Client: The target is the flagellar export chaperone FliS from Oscillospiraceae: MNPYQKYMQQSVTTMTPGQLLIALYDKAITEINKAIIFIEEKDIPRAHNSIMRVSDIVDALDAHLKVKYEISDNLAALYQYFRERLVQANVKKDPEILKEILPMITDLRDAFFEANKLVK

The starting nanobody, numbered sequentially along its chain, is: EVQLVESGGGLVQAGGSLRLSCAASGSIAGLIMMGWYRQAPGKQRVVVASIFGGGSTLYSNSVKGRFTISRDNAKNTVYLQMNSLKPEDTAVYYCWLLDAEGTDYWGQGTQVTVSS

The two are predicted to dock like this:
């Protein structure tokens, strides 16, 4: 269990499940932007670490949504696509792969944010 | 409570074009994605193209450069422009929608047949 999955399961947090979901998306967006910068600066160790954090967050989001929303096959396929693109971005140190998935993750974050305001 | 209605399928010769449309009606609880799947005879249903509520697009490798997905936000309608069609594109094409509650909605499907 990665640290983000463990954080999501801890009962000591004051955040609702929906708030935790949004916080994870926001962290992923931050780490993707960091990874792009580190790749452009040729800081390979920090680029690697930031990409690995994004991958761990994607795993935590996938696990959380399976518990909370009875997973859609389409949503599961989307998270698998993100994992595969993150591996390629890390192997190739290719910031264009990260720039491709960043707006998709942002769109997901925004959609869930609006749904949480309407439901919870 | 969401209904999806596809149109635009048919028979076309290889190298030709078709434009599929899918109109969503009903109350959508936060749009995550809309898009198209296809199912060829004897095969599993597979994703073709998707568009996020915010406009980002995703294509399967087999259709990149030939198909374009777009959306009319005012009408909750998604389109699939299919160019340079091949016999391998023959399938039933299904519109789908994913809402923020995790619910998948599916259309009835529209047949696309590409003759060689």
């Amino acid at each position: 269990m990665n640290p983000y999955q463990k954080y999501m399961q801890q009962s000591v947090t004051t955040m609702t499940p929906g708030q935790l979901l949004i916080a994870l998306y926001d962290k992923a967006i931050t780490e993707i932007n960091k990874a792009i910068i580190f790749i452009e600066e040729k800081d390979i160790p920090r680029a690697h670490n930031s990409i690995m954090r994004v991958s761990d967050i994607v795993d935590a989001l996938d696990a959380h949504l399976k518990v909370k929303y009875e997973i859609s096959d389409n949503l599961a396929a989307l998270y698998q696509y993100f994992r595969e693109r993150l591996v390629q971005a890390n192997v190739k140190k290719d910031p264009e792969i990260l720039k491709e998935i960043l707006p998709m993750i942002t769109d997901l974050r925004d959609a869930f944010f609006e749904a949480n305001k309407l439901v919870k | 409570e969401v209904q999806l209605v596809e149109s635009g399928g048919g028979l076309v010769q290889a190298g030709g074009s078709l434009r599929l449309s899918c109109a969503a009606s009903g109350s959508i609880a936060g749009l995550i994605m809309m898009g198209w799947y296809r199912q060829a005879p004897g095969k599993q249903r597979v994703v073709v193209a998707s568009i996020f509520g915010g406009g980002s697009t995703l294509y399967s490798n087999s259709v990149k450069g030939r198909f374009t997905i777009s959306r009319d936000n005012a009408k909750n309608t998604v389109y699939l422009q299919m160019n340079s069609l091949k016999p391998e594109d023959t399938a039933v094409y299904y519109c789908w929608l994913l809402d923020a509650e995790g619910t998948d909605y599916w259309g009835q499907g529209t047949q696309v047949t590409v003759s060689s």

Consultant: Every structure and outcome here is a computed prediction, with no experimental check.

Client: Is the binder mutant E101S/D104N a gain in affinity?

Consultant: No, it reduces predicted affinity. In CDR3, D104 hydrogen-bonds to target S72 and N74, while E101 only grazes the target. The mutant has no reliable modelled position, so its contacts are unknown. Losing the aspartate may matter more, but the two mutations aren't separated.

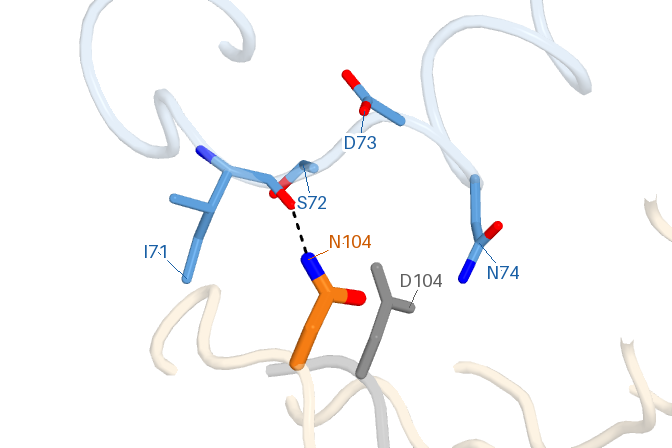
D104N beside target I71, S72, D73 and N74, with the old side chain gray, the new one orange and target residues blue. Throughout, dashed lines are the polar contacts of just the one model drawn; the text goes by what most predictions agree on, which may be fewer bonds.

Client: Rate F52L/L58P as positive, negative or null for affinity.

Consultant: Negative, the prediction says. In CDR2, F52 rests against target L78, M104, D107 and L108, and binder L58 against target Y81. Leucine may cover that largely hydrophobic patch less fully than phenylalanine, and proline may distort the strand.

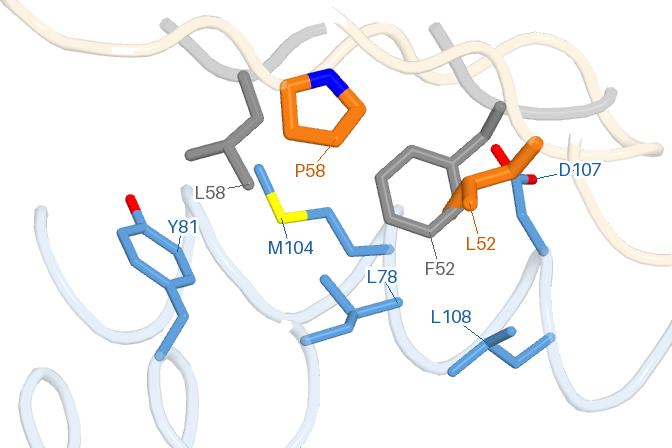
F52L/L58P with target L78, Y81, M104, D107 and L108.

Client: Is F52L/A100E harmful or helpful to the complex?

Consultant: Very harmful, as modelled. The F52 ring goes again, and CDR3 gains a charge where A100 skims target Y69, A111, F112 and A115. Such nonpolar surroundings probably suit glutamate poorly.

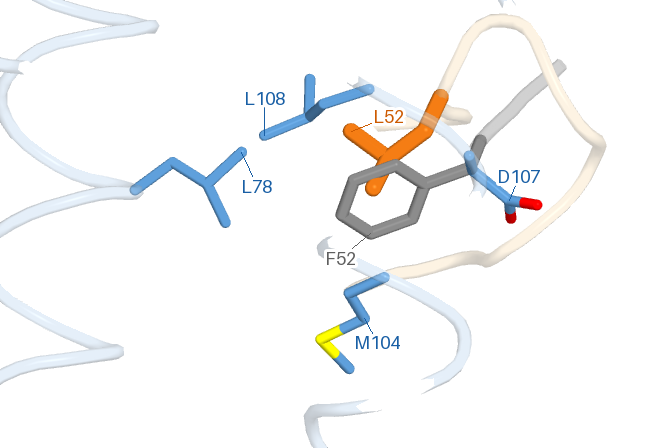
F52L with target L78, M104, D107 and L108.

Client: Does L58D raise, lower or preserve binding?

Consultant: It lowers predicted binding sharply. The leucine lies against target Y81, and no dependable complex emerges with aspartate. A short, charged side chain likely gives up that hydrophobic contact and is costly to shield from water.

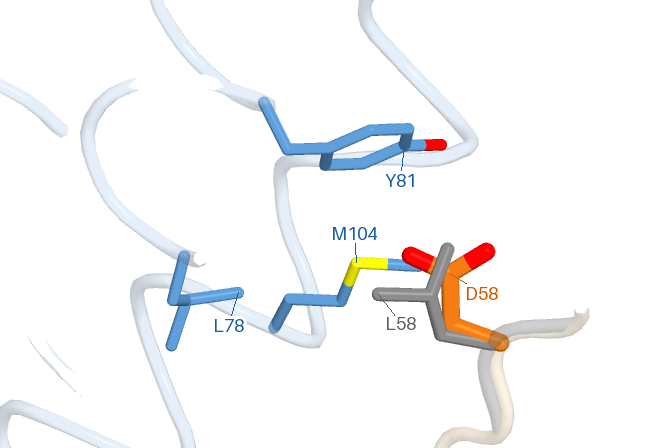
L58D, overlaid on the earlier design's pose, with target L78, Y81 and M104.

Client: Does the D104Y mutant lose affinity?

Consultant: Yes, a large loss is predicted. Tyrosine replaces the compact carboxylate that bonds to target S72 and N74, and its bulky, neutral ring probably cannot reproduce that geometry.

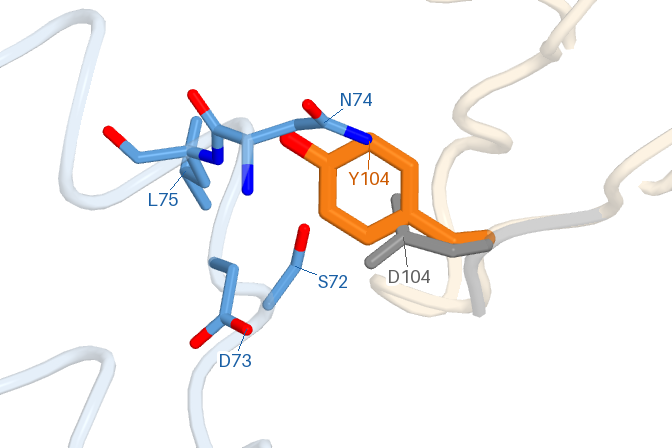
D104Y, overlaid on the earlier design's pose, with target S72, D73, N74 and L75.

Client: Assess whether L98Y damages binding.

Consultant: It does; computed binding suffers badly. L98 in CDR3 meets target L75, leucine against leucine. The mutant can't be placed reliably, but tyrosine may be too large and rigid for that spot.

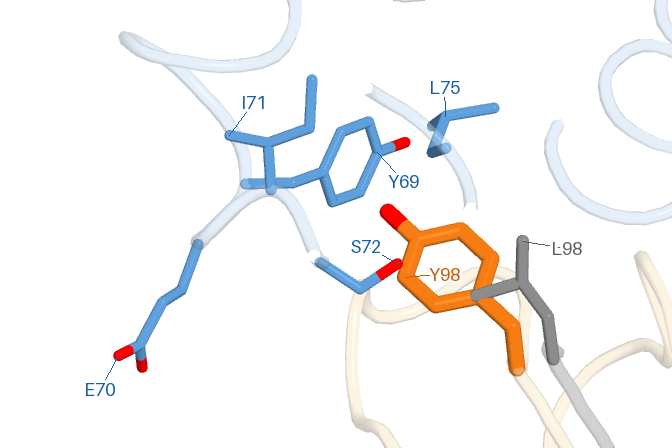
L98Y with target Y69, E70, I71, S72 and L75.

Client: Does L31A/F52L bring a gain in affinity?

Consultant: No, expected affinity falls. L31 in CDR1 only brushes target A111, whereas F52 has extensive contacts. All three mutants containing F52L fare worse, which suggests the ring matters, though F52L never appears alone.

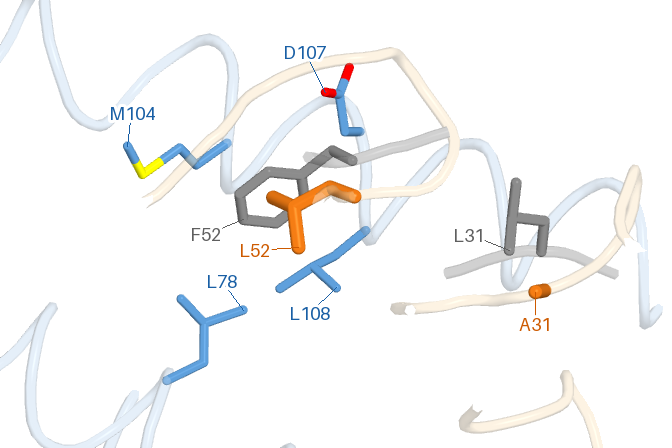
L31A/F52L with target L78, M104, D107 and L108.

Client: Would you rate G55K positive, negative or null?

Consultant: Null, most likely: predicted affinity is about the same. Glycine or lysine, this CDR2 position hardly reaches target D107, and no salt bridge appears. Binder M33 gains contact with target L75 and L78, and packing against target D107 passes from binder F52 to S56, with no net benefit. The starting design remains the running best.

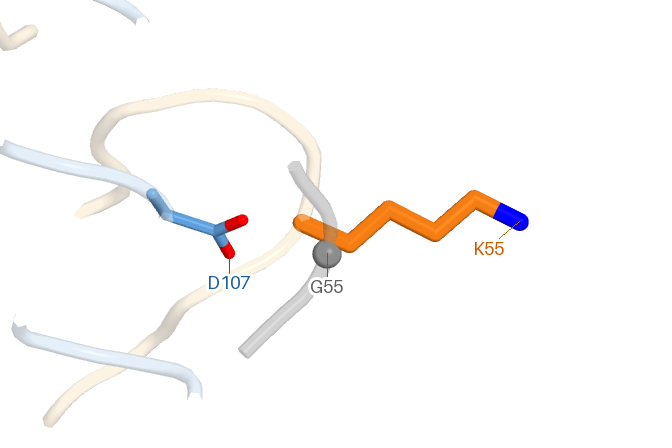
G55K with target D107.

Client: Does G102D help or harm the complex?

Consultant: It harms the modelled complex greatly. G102 in CDR3 sits at the edge of contact with target E70 and S72. Aspartate might be repelled by that glutamate, but such faint contacts don't establish a cause.

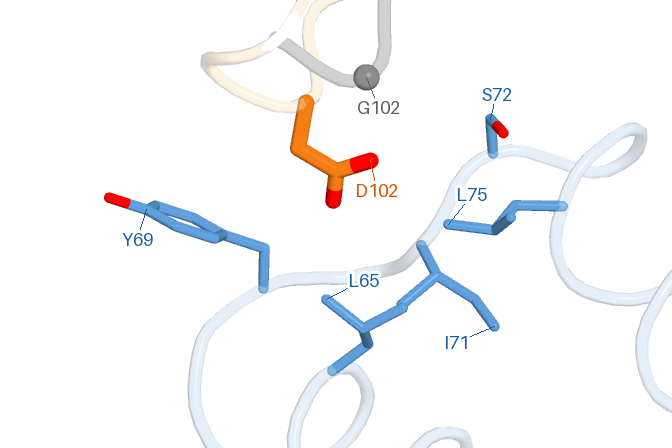
G102D with target L65, Y69, I71, S72 and L75.

Client: Indicate whether G54N/W96H raises, lowers or preserves binding.

Consultant: It lowers computed binding by a wide margin. G54 in CDR2 grazes target D107, and W96 in CDR3 leans on target N74. Asparagine could strain a glycine turn, or histidine could fit poorly; either mutation may be responsible.

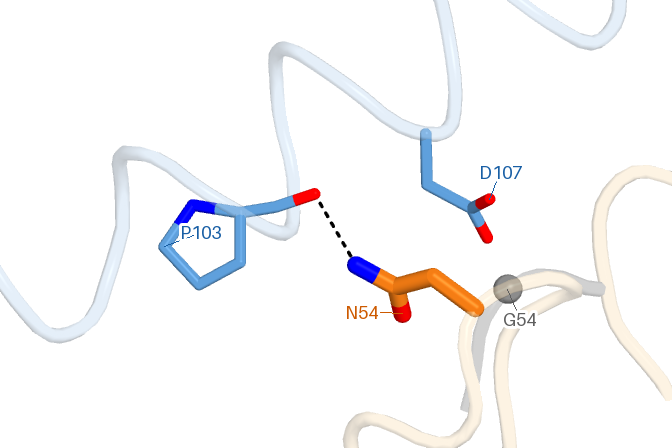
G54N with target P103 and D107.

Client: Does L98F cost affinity?

Consultant: Yes, much of the predicted affinity is lost. Phenylalanine is hydrophobic like the leucine that meets target L75, yet it gives no trustworthy complex. Together with L98Y, this points to shape as the problem, more than tyrosine's hydroxyl.

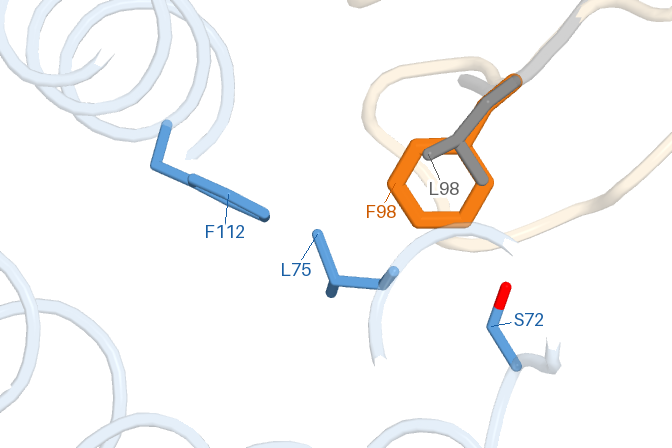
L98F with target S72, L75 and F112.

Client: Assess whether W96S damages binding.

Consultant: It doesn't; predicted binding improves greatly. Tryptophan merely rests against target N74, whereas serine hydrogen-bonds to it. Binder R45, in the framework, also gains a salt bridge to target D73, binder L98 reaches target N74, and binder D104 bonds to the target's D73 backbone. Removing bulk plausibly lets this polar patch sit closer. W96S enters the running best.

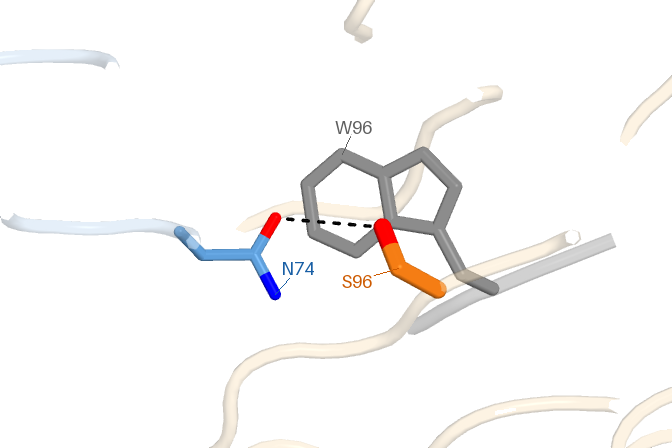
W96S with target N74.

Client: Is L97Y/D104H a gain-of-affinity mutant?

Consultant: No, modelled affinity drops steeply. L97 in CDR3 scarcely meets target N74, but binder D104 now bonds to target S72, N74 and the D73 backbone. Histidine removes a negative charge close to target D73, but probably breaks that network. The added tyrosine may contribute too.

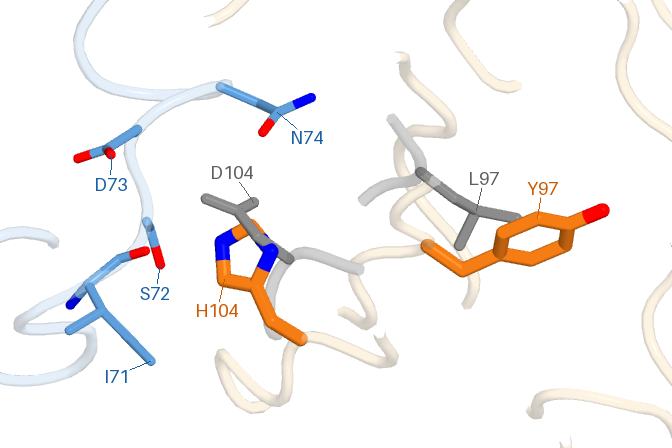
L97Y/D104H with target I71, S72, D73 and N74.

Client: Rate L31Q/F52Y as positive, negative or null.

Consultant: Strongly negative, by prediction. Binder L31 is peripheral, while F52 still covers target L78, M104 and L108. Tyrosine keeps the ring but may push a hydroxyl into that greasy patch. A cost from glutamine can't be excluded.

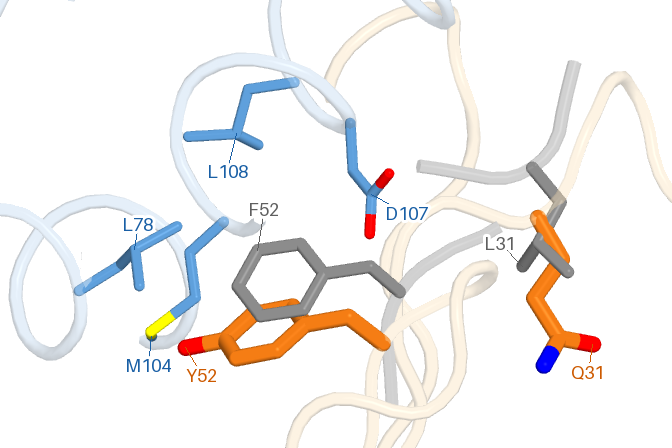
L31Q/F52Y with target L78, M104, D107 and L108.

Client: Is S56T/G102M harmful or helpful?

Consultant: Helpful, as predicted binding improves. In CDR2, threonine keeps serine's hydrogen bonds to target D107 and contact with M104, trading a bond to the target's P103 backbone for packing against that proline. In CDR3, where glycine made almost no contact, methionine reaches target L21, Y69, L75 and F112. Filling that hydrophobic site may drive the gain, and would fit aspartate's poor showing there, but neither mutation is isolated. Both join the running best.

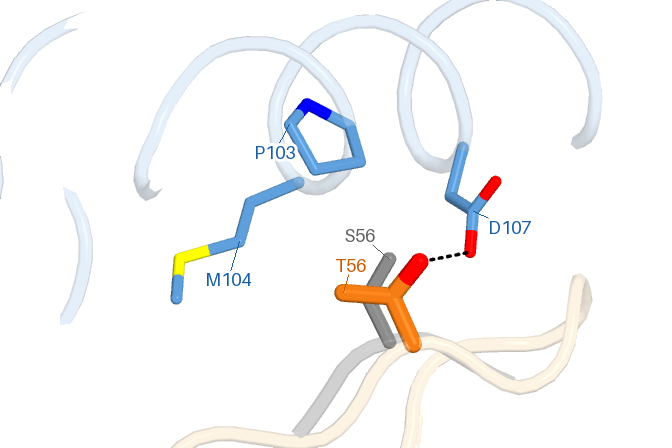
S56T with target P103, M104 and D107.

Client: Does G30I/S96T raise, lower or preserve binding?

Consultant: It raises expected binding. G30 in CDR1 only skims target A115, whereas isoleucine lies along the target helix at A111, E114, A115 and L118. Binder T96 keeps the hydrogen bond to target N74 and adds packing. Binder A100 gains contact with target F112, while binder I32 and Y37 lose packing against target A111 and N74, respectively. The added surface apparently outweighs those losses, and both mutations carry forward, their shares unresolved.

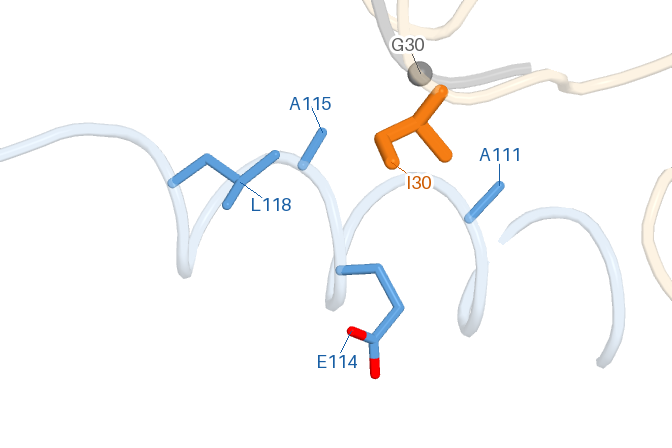
G30I with target A111, E114, A115 and L118.

Client: Does the L98R mutant lose affinity?

Consultant: Yes, the computed loss is large. Leucine sits against target N74 and L75, and arginine yields no credible bound arrangement. Its length and charge probably both conflict with that snug site.

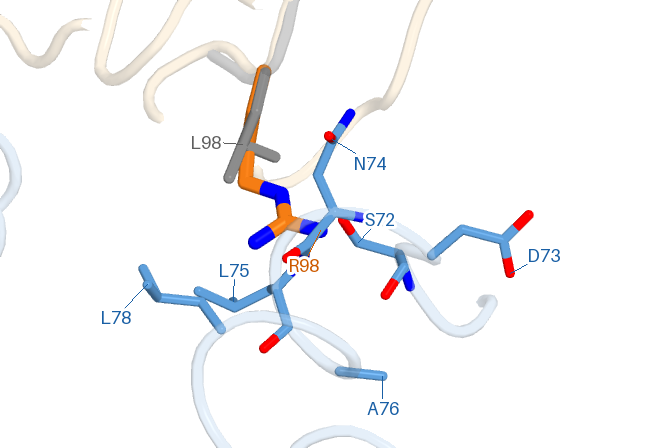
L98R, overlaid on the earlier design's pose, with target S72, D73, N74, L75, A76 and L78.

Client: Does G54D/L58N damage binding?

Consultant: It does; predicted binding suffers severely. Binder L58 now contacts target Y81 and M104, which likely suit polar asparagine poorly, echoing L58D. G54D also puts a negative charge near target D107, so both could hurt.

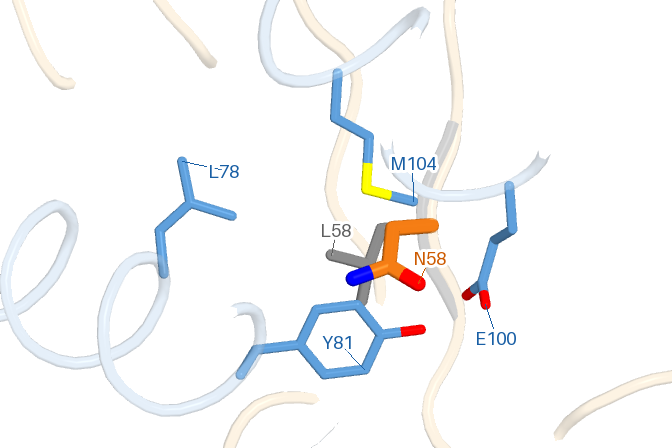
L58N, overlaid on the earlier design's pose, with target L78, Y81, E100 and M104.

Client: Is L98Q a gain-of-affinity mutation?

Consultant: No, it greatly reduces predicted affinity. Glutamine is close to leucine in size but polar, presumably a poor partner for target L75. With the aromatic and arginine results, this suggests the position needs both leucine's shape and its hydrophobicity.

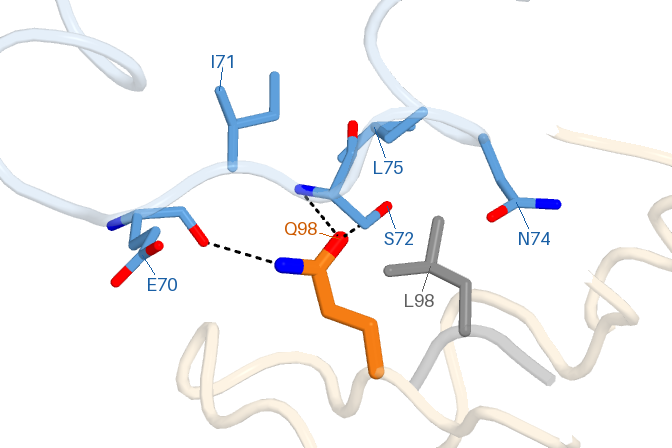
L98Q with target E70, I71, S72, N74 and L75.

Client: Which design is best overall?

Consultant: G30I/S56T/W96T/G102M, which has a confidently modelled interface and is predicted to bind far better than the start: EVQLVESGGGLVQAGGSLRLSCAASGSIAILIMMGWYRQAPGKQRVVVASIFGGGTTLYSNSVKGRFTISRDNAKNTVYLQMNSLKPEDTAVYYCTLLDAEMTDYWGQGTQVTVSS

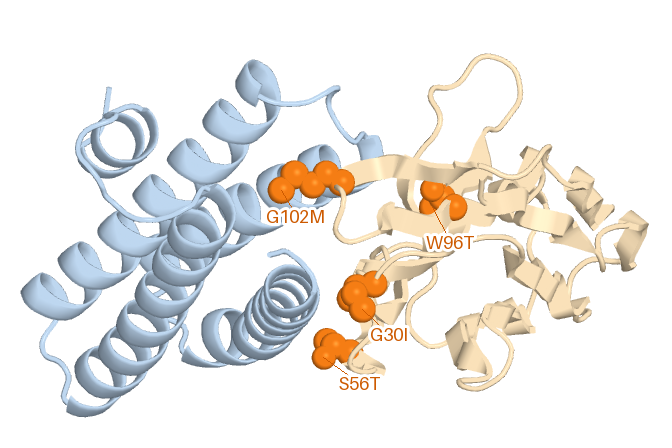
The whole final complex, with the target pale blue, the binder pale orange and side chains that differ from the start as orange spheres.

Client: What does this target want from a binder?

Consultant: The predictions favor hydrophobic side chains fitted to its helices: binder F52 against target L78, M104 and L108, binder L58 against target Y81 and M104, and binder L98 against target L75. They also favor extending that coverage, with binder I30 along target A111 to L118, and binder M102 joining I32 and A100 around target F112.

At the target's polar S72, D73 and N74, they favor compact hydrogen-bonding partners: aspartate at binder 104 and serine or threonine at 96, supported by framework Y37 and R45. Serine or threonine at binder 56 bonds to target D107.

In the binder, they argue against tryptophan at 96, aromatic or polar residues at 98, aspartate at 58 or 102, and tyrosine at 104. Replacing F52 also looks unfavorable, though that evidence comes only from paired mutations.